Designing a nanobody against a YbaB/EbfC family protein

The target is a nucleoid-associated protein of the YbaB/EbfC family, from Actinomycetes.

Target sequence: MPTHDPRDVLSLLGRLSADLPAVQEEASRAAAEVAAETFEGTAADGRIVARVTGLGVVTEVTIGELARRGMDNLSLGDAVTEAVRAGEDAGRRALRERMAGLTIGGRPLSELAPFDRE

Its site is largely helical, with hydrophobic residues such as Leu13, Leu20, Ala27, Ala31, Met99 and Leu109 alongside Gln24 and Arg96. Loops contribute Arg7, Arg107, Pro114 and Phe115.

Starting nanobody: QVQLVESGGGSVQAGGSLRLSCAASGRTYGILLMAWFRQAPGKERENVAVILWKDGETYYAESVKGRFTISRDNAKNTVYLQMNSLKPEDTAVYYCAALVFIDDVGAPNFFTDYWGQGTQVTVSS

Structure prediction before any mutation:
């Protein structure tokens, strides 16, 4: 149950430009950590693995022998794309997790934002 | 990008009612809260009401408590301000605002506010 002073939210909005830089700086530090990390995405029941940085740079794609032998070119391309997008999604989730405790108007971001997906 | 469009402003006699609407479009799942502000001629802009998007909690400026109600319709991504018992001092341009969280690692800003164009409310004696 929320126990925060409701005046904190009104104060944030009334002084948004004054208060936002500190929250943004803290978020930027979290983002810099995630940007330097590598995240894994998979497809084809794990037979295709993509490694993607937090900034979306693909650093490695591994295509298992069974996937290569058992898939046509279009299906393989689609599966690689799926694996890359899954890695990108993992990076976005990591960012949200690192920022979950940031407070805005006395409330943690995890209580304000829908961190479900997308 | 979130775009906010206000409507429902107009002229009314003291004691009357108006309902403002603010439709949000674009990247609406990052909205943390929405709010109404107003700016009367010669005065600084002031917050009138806030609604937290996830849980629906509401907050009001003391000058409007009991007369104004902020509400939302999540299916339409729309926020309303029901204004009752209007007074001449409520005359102002009313603005809808949203605070939005952006979860893109490469974004230049992770918290951004968006504002509508404003809608005029005029209350005559």

Both chains are numbered sequentially, without an antibody numbering scheme. Every structure here is a computed model, and every binding outcome is a prediction drawn from it, not a measurement. Each step mutates the current lead, initially the starting nanobody, and is compared with it.

Step 1. What does Y29H/V105D, in CDR1 and CDR3, do? Result: The variant ranks far lower and cannot be placed reliably on the target. Binder Tyr29 only grazes target Pro114, whereas Val105 nestles against target Ala31, Ala35, Gly54 and Leu95. A carboxylate in that nonpolar patch is the likelier problem, though the mutations are not tested separately.

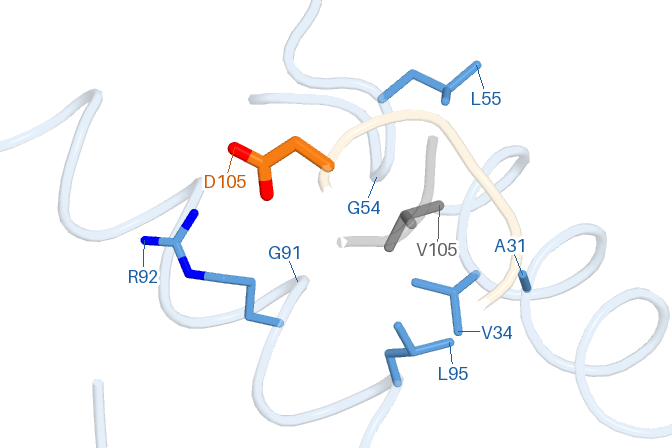
V105D near target Ala31, Val34 and Leu95, with the variant laid onto the earlier pose; in close-ups the old side chain is gray, the new one orange and target residues blue. Throughout, dashed lines are the polar contacts of just the one model drawn; the text goes by what most predictions agree on, which may be fewer bonds.

Step 2. How does F110Q/F111Y, at neighbouring CDR3 positions, compare? Result: It scores below the current lead, with no dependable binding pose. Binder Phe110 lies along target Gln24, Ala27, Ser28, Ala31 and Met99, while Phe111 sits among target Leu20, Val23, Ile104 and Leu109. Both mutations bring polar groups to a mostly hydrophobic surface, and either could be responsible.

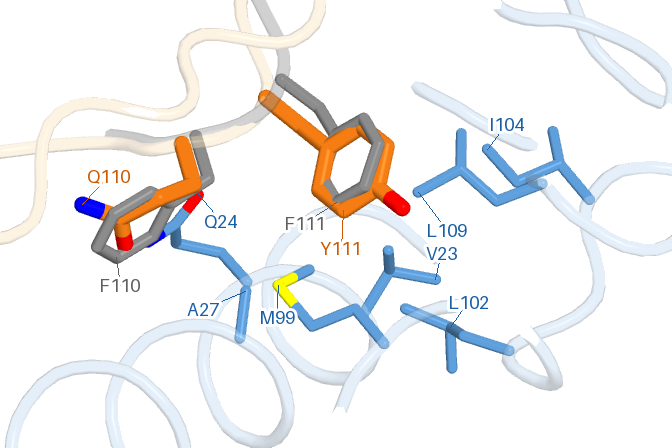
F110Q/F111Y with target Val23, Gln24, Ala27, Met99 and Ile104.

Step 3. What follows from L32S/Y59R, in CDR1 and CDR2? Result: The modelled interface deteriorates sharply, and the nanobody's placement becomes uncertain. In the current lead, Leu32 touches target Leu109, Leu112 and Ala113, and Tyr59 rests against target Pro6. Serine probably leaves that leucine patch uncovered, while arginine trades a flat ring for a positive charge.

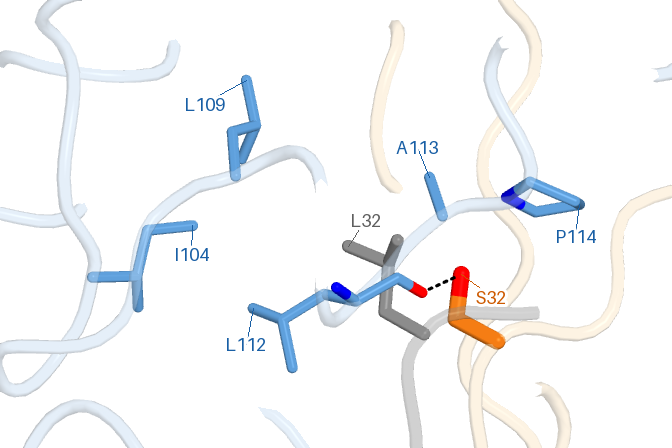
L32S beside target Leu109, Leu112 and Ala113.

Step 4. What is the effect of L52I/D55N, both in CDR2? Result: The variant ranks about level, and the current lead stays. Binder Ile52 meets target Leu112 more fully than leucine does, but Asn55 gives up the salt bridge that Asp55 makes with target Arg107. The changes may offset each other, or both may matter little.

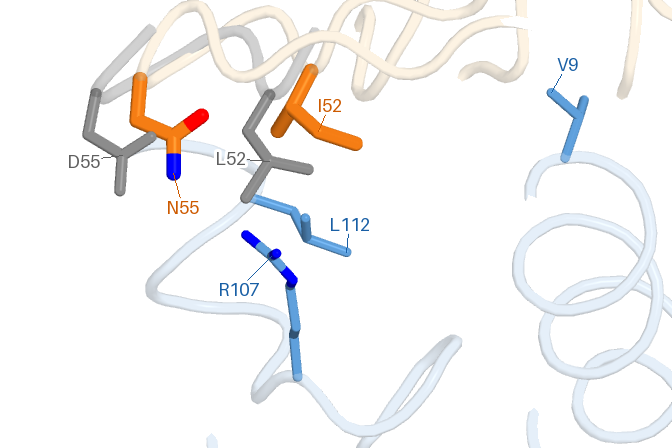
L52I/D55N with target Arg107 and Leu112.

Step 5. How does G106R/F110L, within CDR3, fare? Result: It ranks higher and becomes the current lead. Binder Arg106, like the glycine before it, only brushes target Leu55. Leu110 touches target Ala27 and Leu95, covering less than phenylalanine and losing the hydrogen bond from its backbone to target Gln24. Elsewhere, binder Asn47 gains target Leu13 and Tyr59 gains target Asp8, although Val105 loses target Leu95 and Glu62 approaches the like-charged target Asp8. Contacts at the mutated positions do not explain the gain.

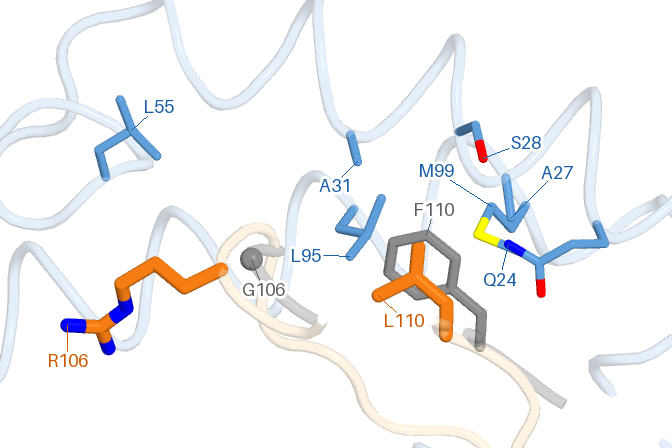
G106R/F110L with target Gln24, Ala27, Leu55 and Leu95.

Step 6. What happens with Y29V/L32Y in CDR1? Result: The design scores below the current lead. Position 29 stays marginal. Binder Tyr32 keeps target Leu112 but exchanges target Leu109 and Ala113 for Leu16 and Ile104. Binder Lys54 also loses a hydrogen bond to the backbone of target Ala113, and Asn47 parts from target Leu13. The larger ring may be shifting the fit.

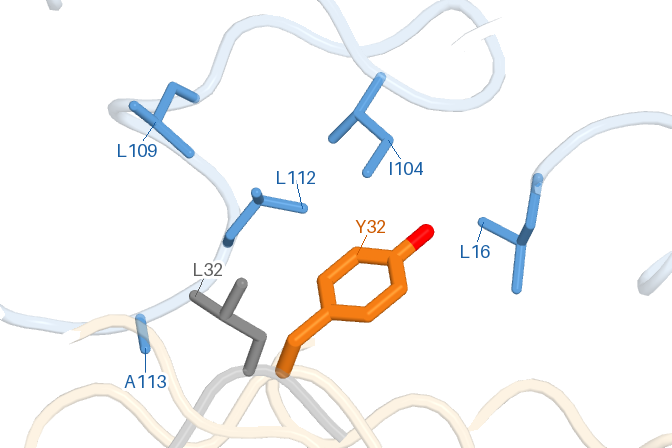
L32Y among target Leu16, Ile104, Leu109 and Leu112.

Step 7. Where does E57R/R106I, in CDR2 and CDR3, rank? Result: It ranks much lower, and no trustworthy complex emerges. Binder Glu57 forms salt bridges with target Arg7 and Arg107, so reversing its charge would turn attraction into repulsion. That seems a stronger explanation than replacing Arg106, which has little contact with target Leu55.

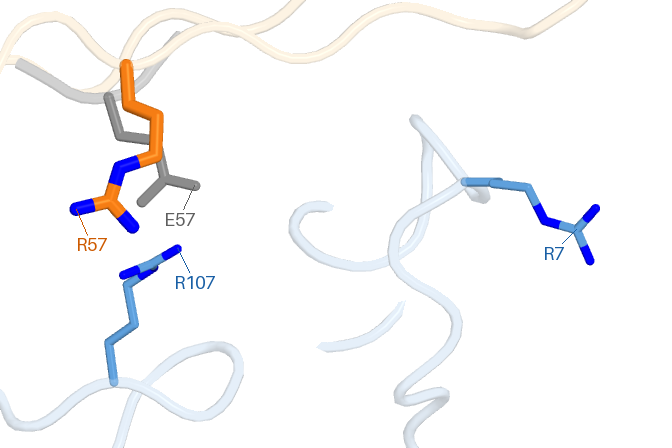
E57R beside target Arg7 and Arg107.

Step 8. What comes of Y29L/R106M, in CDR1 and CDR3? Result: The modelled interface deteriorates. Both old side chains touch the target only lightly, while Leu29 reaches target Glu118 and Met106 settles against target Leu55. However, binder Asn47 loses target Leu13, Lys54 loses its bond to target Ala113, and Asp103 no longer lies against target Arg96. The new peripheral contacts apparently do not repay these losses.

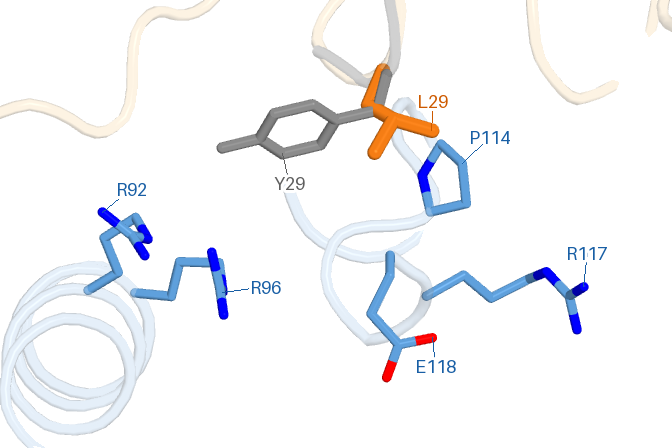
Y29L near target Arg96, Pro114, Arg117 and Glu118.

Step 9. How does Y29T/F111H, in CDR1 and CDR3, compare? Result: It scores far below the current lead, with its pose unresolved. Binder Tyr29 is peripheral, but Phe111 is surrounded by target Val23, Gln24, Ala27, Met99, Ile104 and Leu109. The smaller, more polar histidine probably suits this pocket poorly, consistent with the tyrosine variant in step 2.

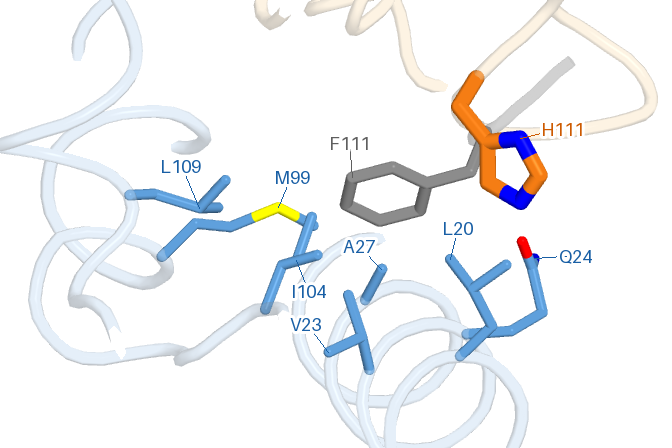
F111H with target Leu20, Val23, Met99, Ile104 and Leu109.

Step 10. What does T58S/L110D, in CDR2 and CDR3, do? Result: The variant ranks far lower, without a credible docked position. Serine is a conservative replacement for binder Thr58, which just skims target Arg7. Aspartate instead puts a charge where Leu110 meets target Ala27 and Leu95, and stripping water from that charge is probably costly.

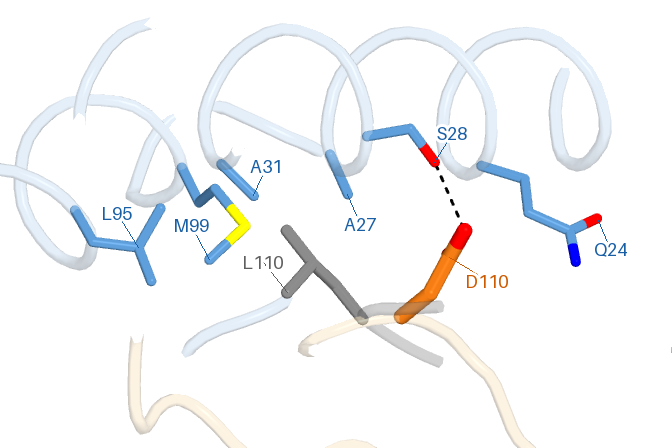
L110D facing target Ala27, Ala31, Leu95 and Met99.

Step 11. What happens when the CDR2 and CDR3 mutations L52I/V105D are combined? Result: The modelled interface deteriorates severely, leaving no reliable pose. Binder Leu52 contacts target Arg107 and Leu112, and Val105 now lies against target Ala31, Val34, Ala35 and Leu55. L52I appears tolerated in step 4, whereas both V105D variants rank far lower, which points to the aspartate.

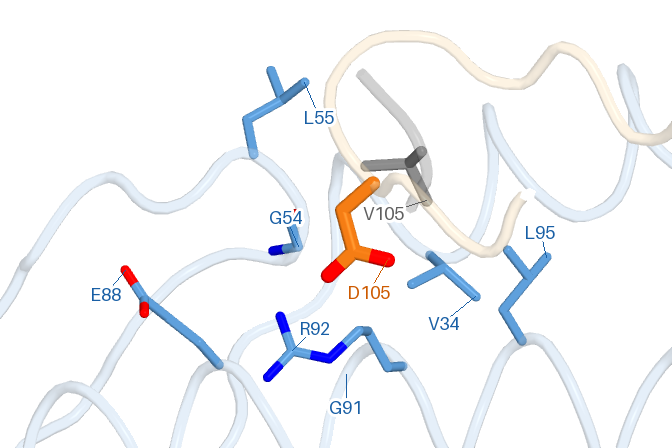
V105D near target Val34, Leu55 and Leu95, with the variant laid onto the earlier pose.

Step 12. How does L99I/F111W, within CDR3, fare? Result: It scores well below the current lead, and the model cannot settle on a placement. Binder Leu99 hardly reaches target Leu20, while Phe111 fills the pocket around target Val23, Ile104 and Leu109. Tryptophan may be too bulky there, although the branched Ile99 could also disturb the loop.

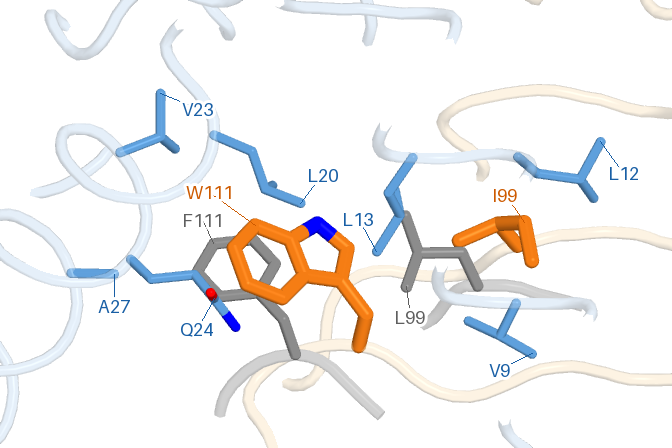
L99I/F111W with target Leu13, Leu20, Val23 and Ala27.

Step 13. What follows from Y29W/L110Y, in CDR1 and CDR3? Result: The modelled interface improves, and both mutations enter the current lead. Where tyrosine makes only glancing contact, binder Trp29 spreads over target Arg96, Pro114, Phe115 and Glu118 and hydrogen-bonds to the Pro114 backbone. Tyr110 covers target Ala27, Ser28, Ala31 and Met99, and its backbone again bonds to target Gln24, while binder Phe111 loses target Met99. Broader coverage by either ring could explain the gain.

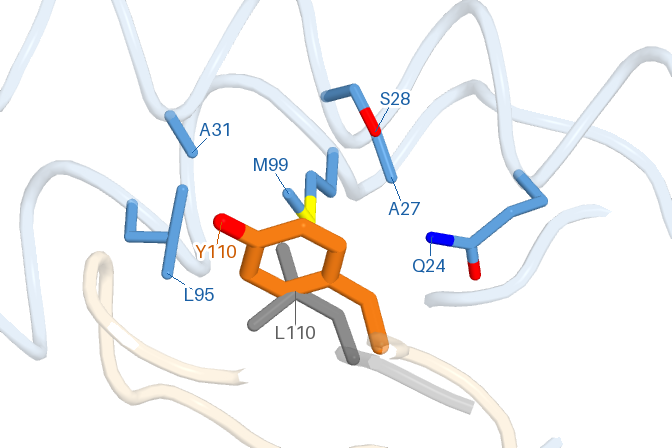
L110Y along target Gln24, Ala27, Ser28, Ala31 and Met99.

Step 14. What is the effect of L52R/N109V, in CDR2 and CDR3? Result: The design ranks much lower, and its binding geometry is uncertain. Binder Leu52 rests against target Arg107, so arginine here would bring like charges together. Asn109 only brushes target Gln24, though valine might alter the shape of CDR3.

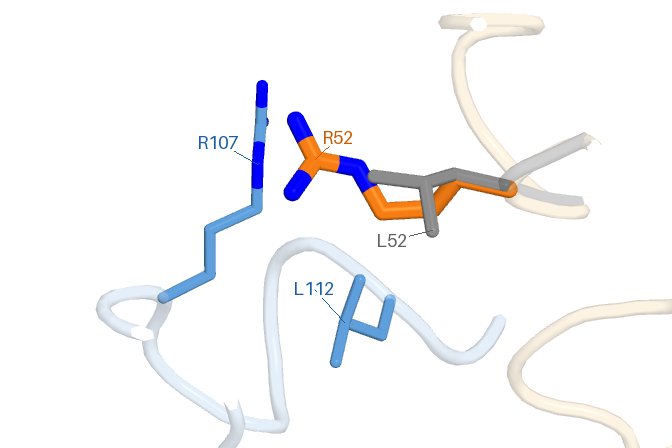
L52R near target Arg107 and Leu112, with the variant laid onto the earlier pose.

Step 15. Where does L52I/Y110I, in CDR2 and CDR3, rank? Result: It ranks lower than the current lead. Binder Ile110 keeps the backbone bond to target Gln24 and touches target Ala27 and Met99, but leaves Ser28 and Ala31. Position 52 shifts from target Arg107 to Leu112. Binder Phe111 gains target Ala27, yet Glu57 lies less closely against target Arg7, and Tyr60 loses its backbone bond to that residue. Reduced coverage in either region may account for the drop.

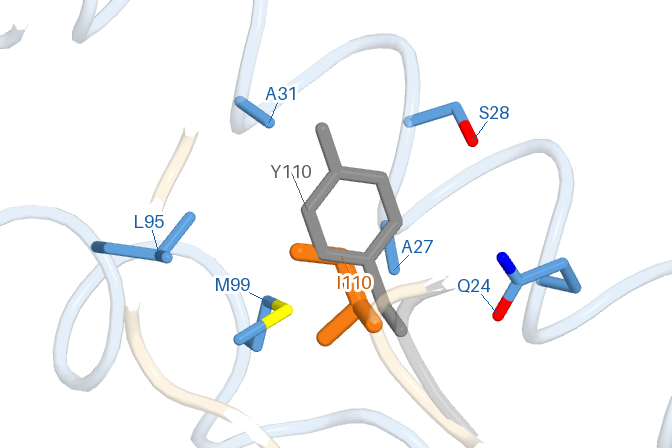
Y110I with target Gln24, Ala27, Ser28, Ala31 and Met99.

Step 16. What does V50I/F101Y, in CDR2 and CDR3, do? Result: It scores above the current lead and replaces it. Binder Ile50 extends valine's contact with target Leu12 to Val9 and Leu13. Tyr101 keeps target Met99 and Phe115, trades Leu109 for Arg96 and Ala113, and hydrogen-bonds to the backbone of target Pro114. Binder Trp29 gives up that same bond and its contacts with target Pro114 and Phe115. Meanwhile, binder Lys54 gains a backbone bond to target Leu112, Tyr110 reaches target Leu95, and Phe111 regains target Met99. The fuller hydrophobic fit and the new hydroxyl may both contribute.

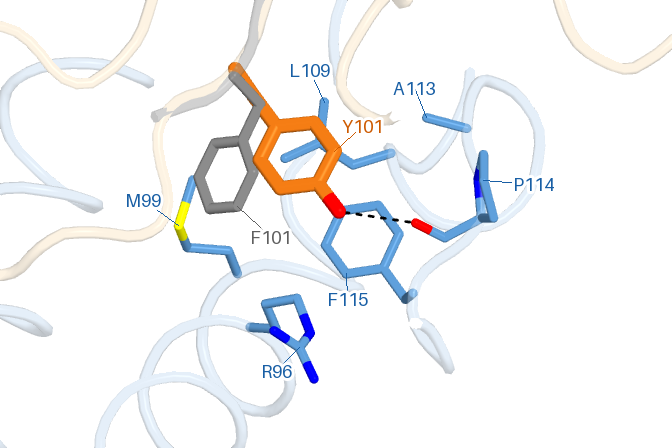
F101Y with target Arg96, Met99, Ala113, Pro114 and Phe115.

The best design overall is the one from step 16, carrying Y29W/V50I/F101Y/G106R/F110Y. It ranks far higher than the starting nanobody, although its predicted interface is only moderately confident.

Final nanobody: QVQLVESGGGSVQAGGSLRLSCAASGRTWGILLMAWFRQAPGKERENVAIILWKDGETYYAESVKGRFTISRDNAKNTVYLQMNSLKPEDTAVYYCAALVYIDDVRAPNYFTDYWGQGTQVTVSS

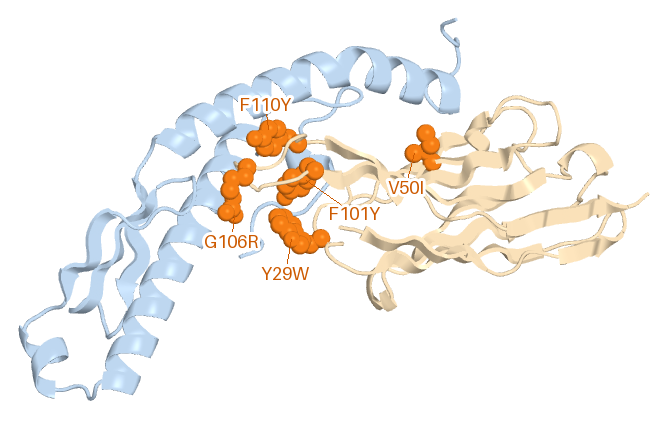
The final complex, with the target pale blue, the binder pale orange and side chains that differ from the start as orange spheres.

What does this target want from a binder? Because mutations come in pairs, preferences at single positions remain inferences. The predictions favor a hydrophobic CDR3 surface: Phe111 in the pocket of target Leu20, Val23, Ile104 and Leu109, Val105 against target Ala31, Val34 and Ala35, and Tyr110 along the helix bearing target Gln24 and Ala27. Leucine also serves at 110 in an earlier lead, so a ring is not essential. Tyr101 pairs nonpolar contact with a hydrogen bond to the target's Pro114 backbone.

Around this core, the predictions favor aliphatic side chains at binder positions 32, 50 and 52, facing target Leu109, Leu112 and the patch around Leu13, with Tyr59 along target Pro6 to Val9. Acidic residues complement the target's arginines: Glu57 pairs with Arg7 and Arg107, and Asp103 with Arg96, while the Asp55 salt bridge appears more dispensable. Binder Trp29 and Arg106 are retained, but their final contacts are modest.

The predictions disfavor variants with aspartate at binder position 105 or 110, glutamine at 110, tyrosine, histidine or tryptophan at 111, serine or tyrosine at 32, and arginine at 52, 57 or 59, where it approaches the target's own arginines.